# Mutations in a minibinder directed at a Corynebacterium acyl carrier protein

The starting design was a 94-residue minibinder that laid two helices against its target, an acyl carrier protein from Corynebacterium. Nothing was assayed: all structures and effects on binding were predicted by a model.

Target sequence: MANDTTGISESAKQKLAAAMGGNAAQTSDAKAPESTEERVVSIVEDATGISREEISPKSSLDEDLSVDSLTLVDIAVRLEEEFNVEIEDEAINKIATVGQLVKLVEMRIS

Starting binder sequence: SEESSEEELEELMKEFYELLRELRRLYHAEVEERYAAAAAAVAEAEDAGEEEKRRRLKQLKRAVRNEWEQKNKEPIEELKQLRREIRELRRELQ

From the binder's first helix, Phe16, Tyr17, Leu20 and Leu23 covered a target surface formed by Leu70, Val73, Asp74 and Val77, and Arg24 made a salt bridge with target Asp74. From the second, Trp68 rested on target Leu70, while Arg65, Arg83, Arg87 and Arg91 paired with target carboxylates, including Asp62, Glu80, Glu86 and Asp89.

## K80W

Variant K80W had increased predicted affinity relative to the starting design. Lys80, on the binder's second helix, had only grazed target Asp89. Tryptophan lay against target Leu72, Val73, Asp89 and Ile92 and hydrogen-bonded to Ser69, suggesting that a broad ring with a hydrogen-bond donor suited this largely nonpolar patch. This candidate became the best design so far.

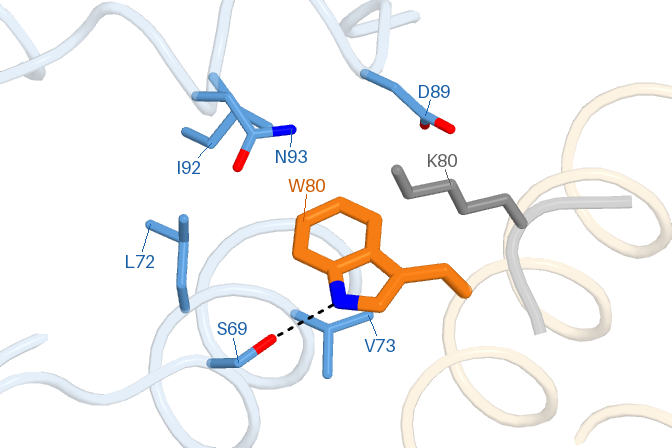
K80W beside target Ser69, Leu72, Val73, Asp89 and Ile92, with the old side chain in gray, the new one in orange and target residues in blue. Dashes in these pictures mark polar contacts in a single prediction; only those that persist from model to model count as bonds in the text.

## R91H

For the binder carrying R91H, the computed association with the target was on par with the best design so far. Near the end of the second helix, a salt bridge to target Glu86 gave way to a hydrogen bond and packing with the same residue, apparently an even exchange. Arg91 was retained.

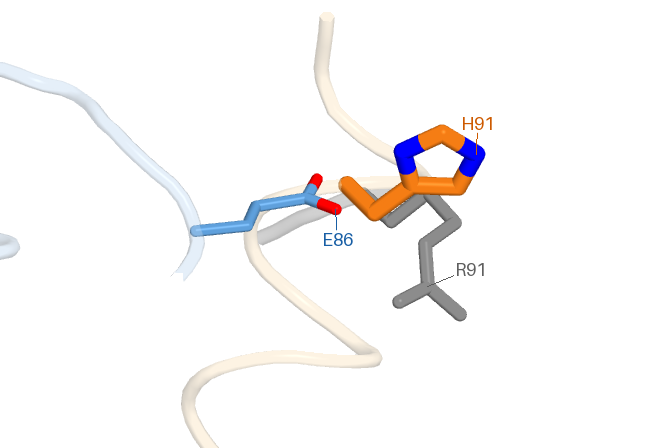
R91H beside target Glu86.

## R62Y/R84W

Model output for R62Y/R84W indicated impaired binding. Both mutations removed a positive charge from the second helix. Tyr62 replaced a salt bridge to target Asp62 with a hydrogen bond and packing, while Trp84 had no lasting contact where arginine had paired with target Asp89. Binder Glu69 and Trp80 also lost their hydrogen bonds to target Ser69. The two effects could not be separated, and neither mutation was kept.

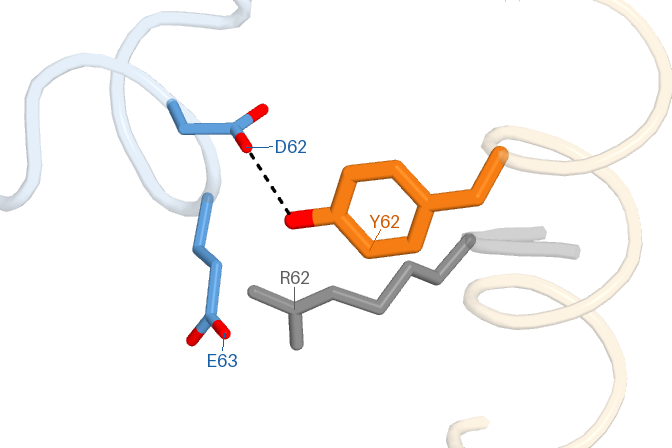
R62Y with target Asp62 and Glu63.

## M13V/F16I

Bearing M13V/F16I, the binder was predicted to bind less strongly. On the first helix, Met13 had rested against target Glu81, and Phe16 against target Val73 and Val77. The shorter, β-branched replacements scarcely reached those partners, so lost packing was a plausible cause. The pair was discarded.

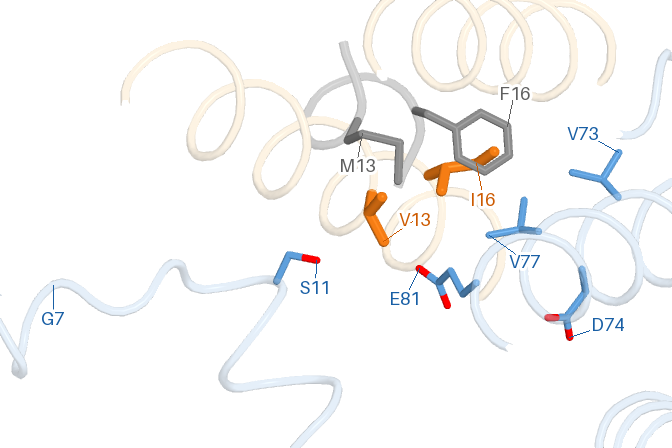
M13V/F16I with target Val73, Val77 and Glu81.

## L20F/L79K

For L20F/L79K, predicted binding was much lower. Phe20, on the first helix, kept the leucine's contacts with target Leu70 and Asp74 and added Ala47, but binder Arg24 lost its salt bridge to target Asp74. Lys79, on the second helix, placed a charged side chain against target Leu70 and Val73, where leucine had met Val73. Crowding, burial of charge or both may have been responsible, and both leucines were retained.

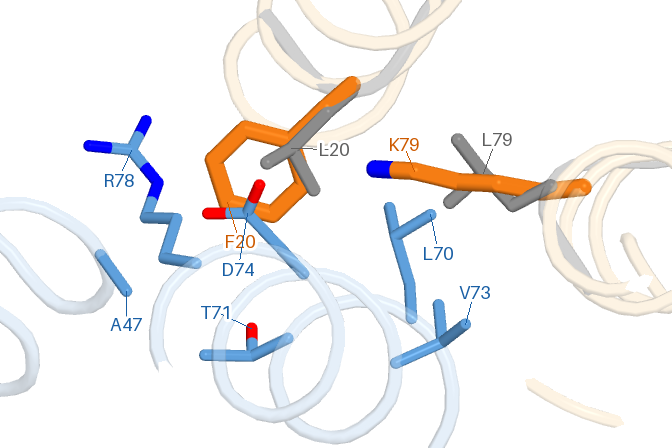
L20F/L79K near target Ala47, Leu70, Val73 and Asp74, with the old binder superimposed on the new pose.

## E69R

Variant E69R showed sharply decreased predicted affinity. Glu69, on the binder's second helix, had hydrogen-bonded to the backbone of target Ser69 while lying near the like-charged target Asp68. Although arginine would have complemented that charge, the complex could no longer be modelled reliably, leaving no contacts to interpret. The backbone bond may have mattered more than the repulsion, and Glu69 was kept.

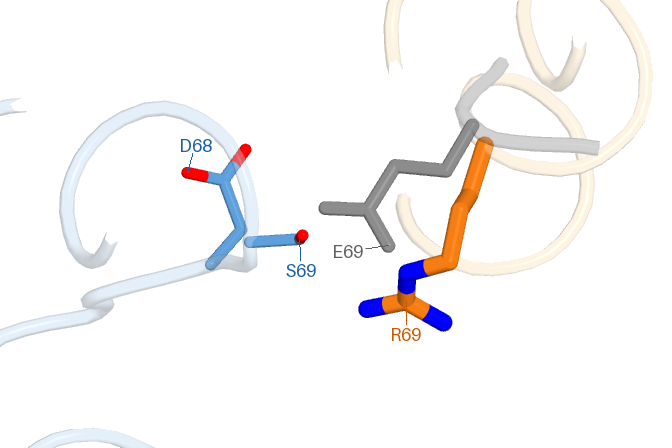
E69R with target Asp68 and Ser69.

## M13R/L20V

For the binder carrying M13R/L20V, the modelled association was favored over the best design so far. Arg13 preserved methionine's packing on target Glu81 and added a salt bridge. The smaller Val20 stayed on target Leu70 but left Asp74, which binder Phe16 now touched. Either the added charge or the repacking of the first helix could have helped. Both mutations were carried forward alongside K80W.

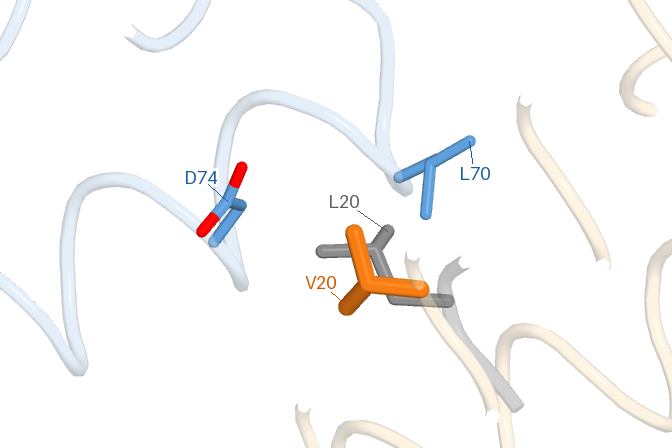
L20V with target Leu70 and Asp74.

## R90L

Model output for R90L pointed to impaired binding. Arg90, late in the second helix, had packed against target Glu80 and hydrogen-bonded to its backbone and to target Asn84. Leucine, whose side chain cannot form such bonds, made no persistent contact, which probably explained the loss. Arg90 was retained.

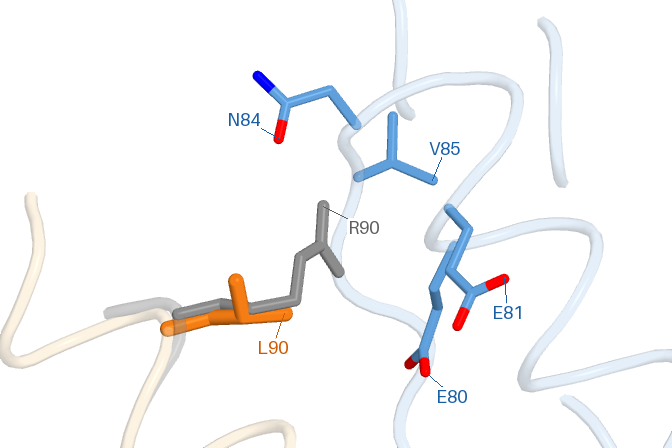
R90L with target Glu80, Glu81, Asn84 and Val85.

## R13I

Bearing R13I, the binder was predicted to bind with essentially unchanged strength. Isoleucine still packed against target Glu81 without the salt bridge. That bridge thus seemed dispensable, hinting that the earlier gain owed more to L20V, although that mutation was never examined alone. Arg13 stayed.

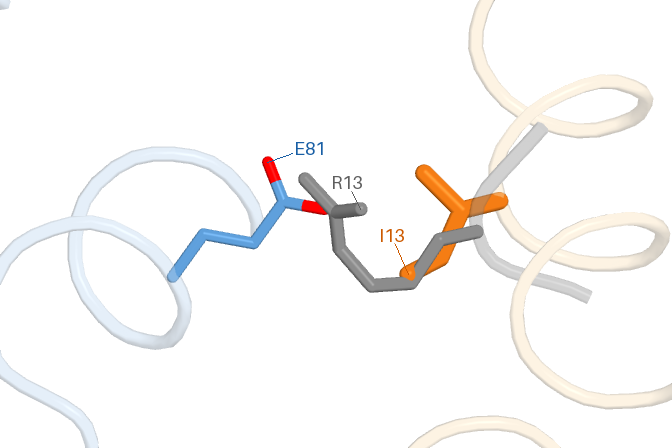
R13I beside target Glu81.

## V20A/E32P

For V20A/E32P, computed binding was lower. Alanine hardly reached target Leu70, which Val20 had covered, and binder Arg24 lost a hydrogen bond to the backbone of target Ala47. Binder position 32 had no stable target contact with either residue, but proline could have disturbed the first helix. Either mutation might have been costly, and neither was adopted.

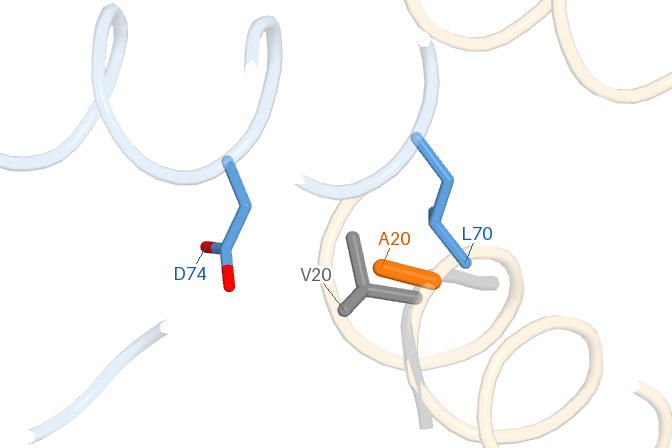
V20A with target Leu70 and Asp74.

## R24K/Y27R

Variant R24K/Y27R had increased predicted affinity relative to the best design so far. On the first helix, Lys24 preserved the arginine's bonds to target Asp74 and the Ala47 backbone, gave up one to Thr71, and lay against Leu70 and near the like-charged Arg78. Tyr27 had been making no lasting contact, whereas Arg27 formed a salt bridge with target Asp68 and a hydrogen bond with Thr71. These new bonds offered a plausible explanation, though the mutations were not separated. Both were carried forward.

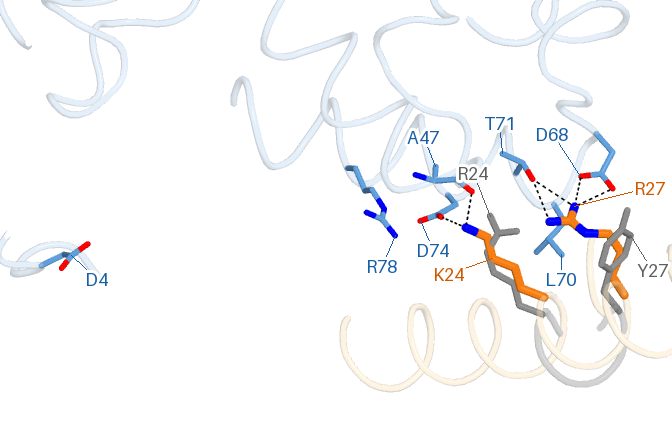
R24K/Y27R with target Ala47, Asp68, Leu70, Thr71, Asp74 and Arg78.

## R83Q

For the binder carrying R83Q, the predicted association was comparable to that of the best design so far. Glutamine lost this second-helix arginine's salt bridges to target Glu80 and Asp89. It nevertheless packed on target Val73 and Val77 and hydrogen-bonded to Glu80 and the Ile87 backbone, so reach and hydrogen bonding appeared to matter more than charge. Arg83 was kept.

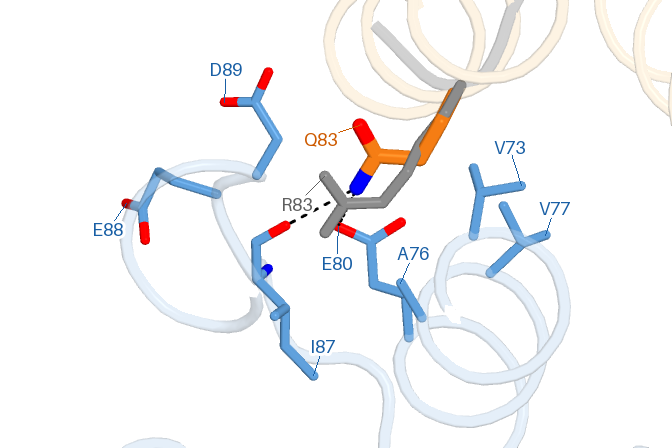
R83Q among target Val73, Val77, Glu80, Ile87 and Asp89.

## R83K/R84D

Model output for R83K/R84D showed essentially unaltered binding. Lys83 reproduced the arginine's contacts, while Asp84 turned a salt bridge with target Asp89 into a like-charge approach. Binder position 84 therefore seemed tolerant, perhaps because Lys83 still paired with target Asp89. The pair was not adopted.

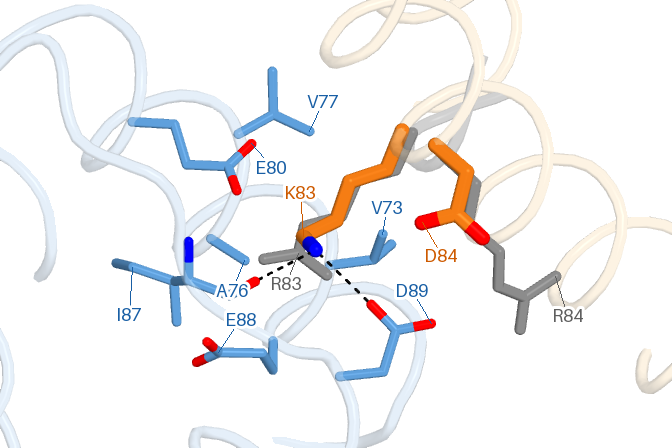
R83K/R84D with target Val73, Val77, Glu80, Ile87 and Asp89.

## K61Q

Bearing K61Q, the binder was expected to bind about as strongly as before. Neither residue at this second-helix position engaged the target consistently, in keeping with the outcome. Lys61 remained.

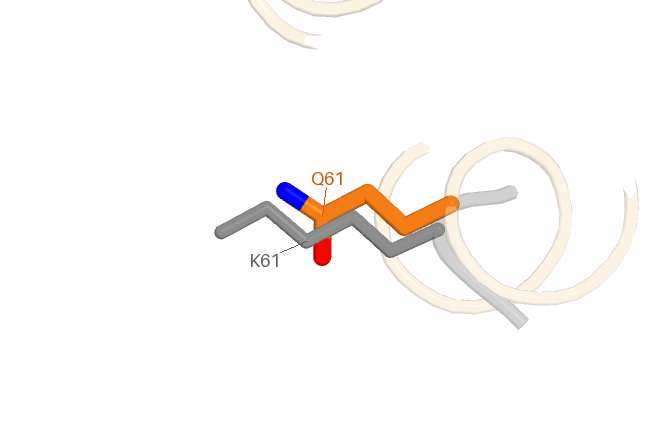
K61Q, with no target residue near enough to be drawn.

## R27Y/W80S

For R27Y/W80S, predicted binding was far lower. Restoring Tyr27 removed the bonds to target Asp68 and Thr71. Ser80 gave up the tryptophan's hydrogen bond and broad packing, only brushing target Val73, and binder Ile76 and Leu79 lost their target contacts as well. The decline probably reflected these combined losses, in unknown proportion. Arg27 and Trp80 were retained.

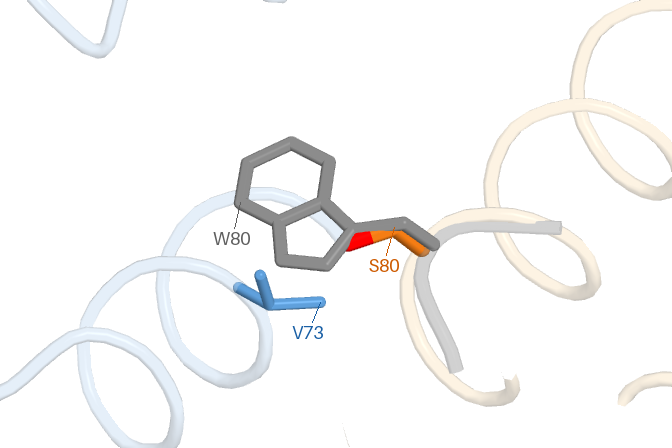
W80S near target Val73, with the old binder superimposed on the new pose.

## Y17F/K61Q

Variant Y17F/K61Q roughly matched the best design so far in predicted affinity. Phe17, on the first helix, no longer touched or hydrogen-bonded to target Glu81 but still lay against Val77 and Arg78, and Gln61 again stood clear of the target. The tyrosine hydroxyl thus appeared to add little. Neither mutation was kept.

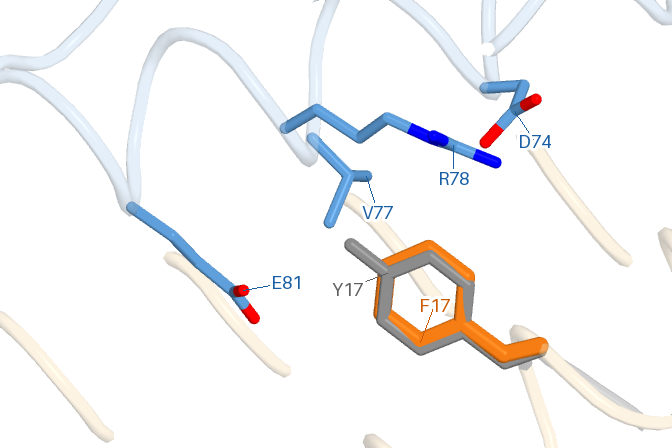
Y17F with target Val77, Arg78 and Glu81.

## R25A

For the binder carrying R25A, the computed association was level with the best design so far. Neither arginine nor alanine at this first-helix position held a target contact, so the charge was probably incidental. Arg25 stayed.

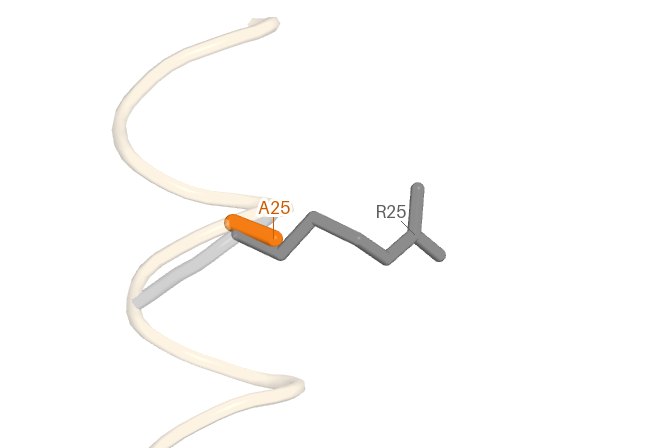
R25A, with no target residue in drawing range.

## R13H

Model output for R13H indicated little change in binding. Histidine packed against target Glu81 and replaced the salt bridge with a hydrogen bond, again suggesting that this position did not need a positive charge. Arg13 was retained.

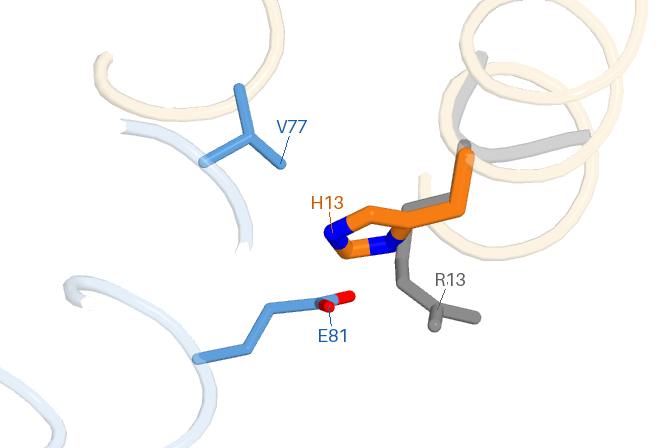
R13H with target Val77 and Glu81.

## The resulting design and what the target favored

The best design overall carried M13R/L20V/R24K/Y27R/K80W. It was predicted to bind far better than the starting design, with a confidently modelled interface.

Final binder sequence: SEESSEEELEELRKEFYELVRELKRLRHAEVEERYAAAAAAVAEAEDAGEEEKRRRLKQLKRAVRNEWEQKNKEPIEELWQLRREIRELRRELQ

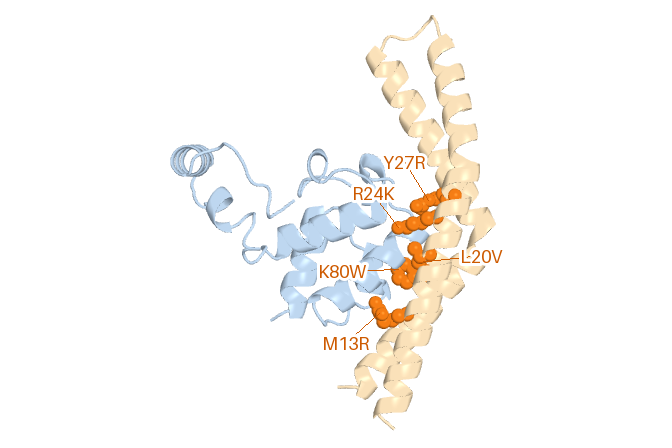
The final complex, with the target in pale blue, the binder in pale orange and side chains that differ from the start as orange spheres.

The predictions favored nonpolar cover over target Leu70, Leu72, Val73, Val77 and Ile92. Binder Trp80 had the clearest individual support, and Phe16, a ring at position 17, Leu23, Trp68, Ile76 and Leu79 completed this surface. A medium aliphatic residue such as valine appeared to suit position 20, since candidates with phenylalanine or alanine there fared worse, though each carried a second mutation.

Around this core, the predictions favored well-placed polar groups on the binder: Lys24 at target Asp74 and the Ala47 backbone, Arg27 at target Asp68 and Thr71, Glu69 at the target Ser69 backbone, and Arg90 at target Asn84 and the Glu80 backbone. Position 83 accepted several long hydrogen-bond donors, and positions 13, 25, 61 and 91 tolerated loss of their charge.

The predictions argued against arginine at binder position 69 and leucine at 90. From paired mutations, they also disfavored shrinking residues 16 or 80, a charge at 79, proline within the first helix, and aromatics at both 62 and 84. Although the target surface was acidic, close packing and specific hydrogen bonds appeared to count for more than positive charge alone.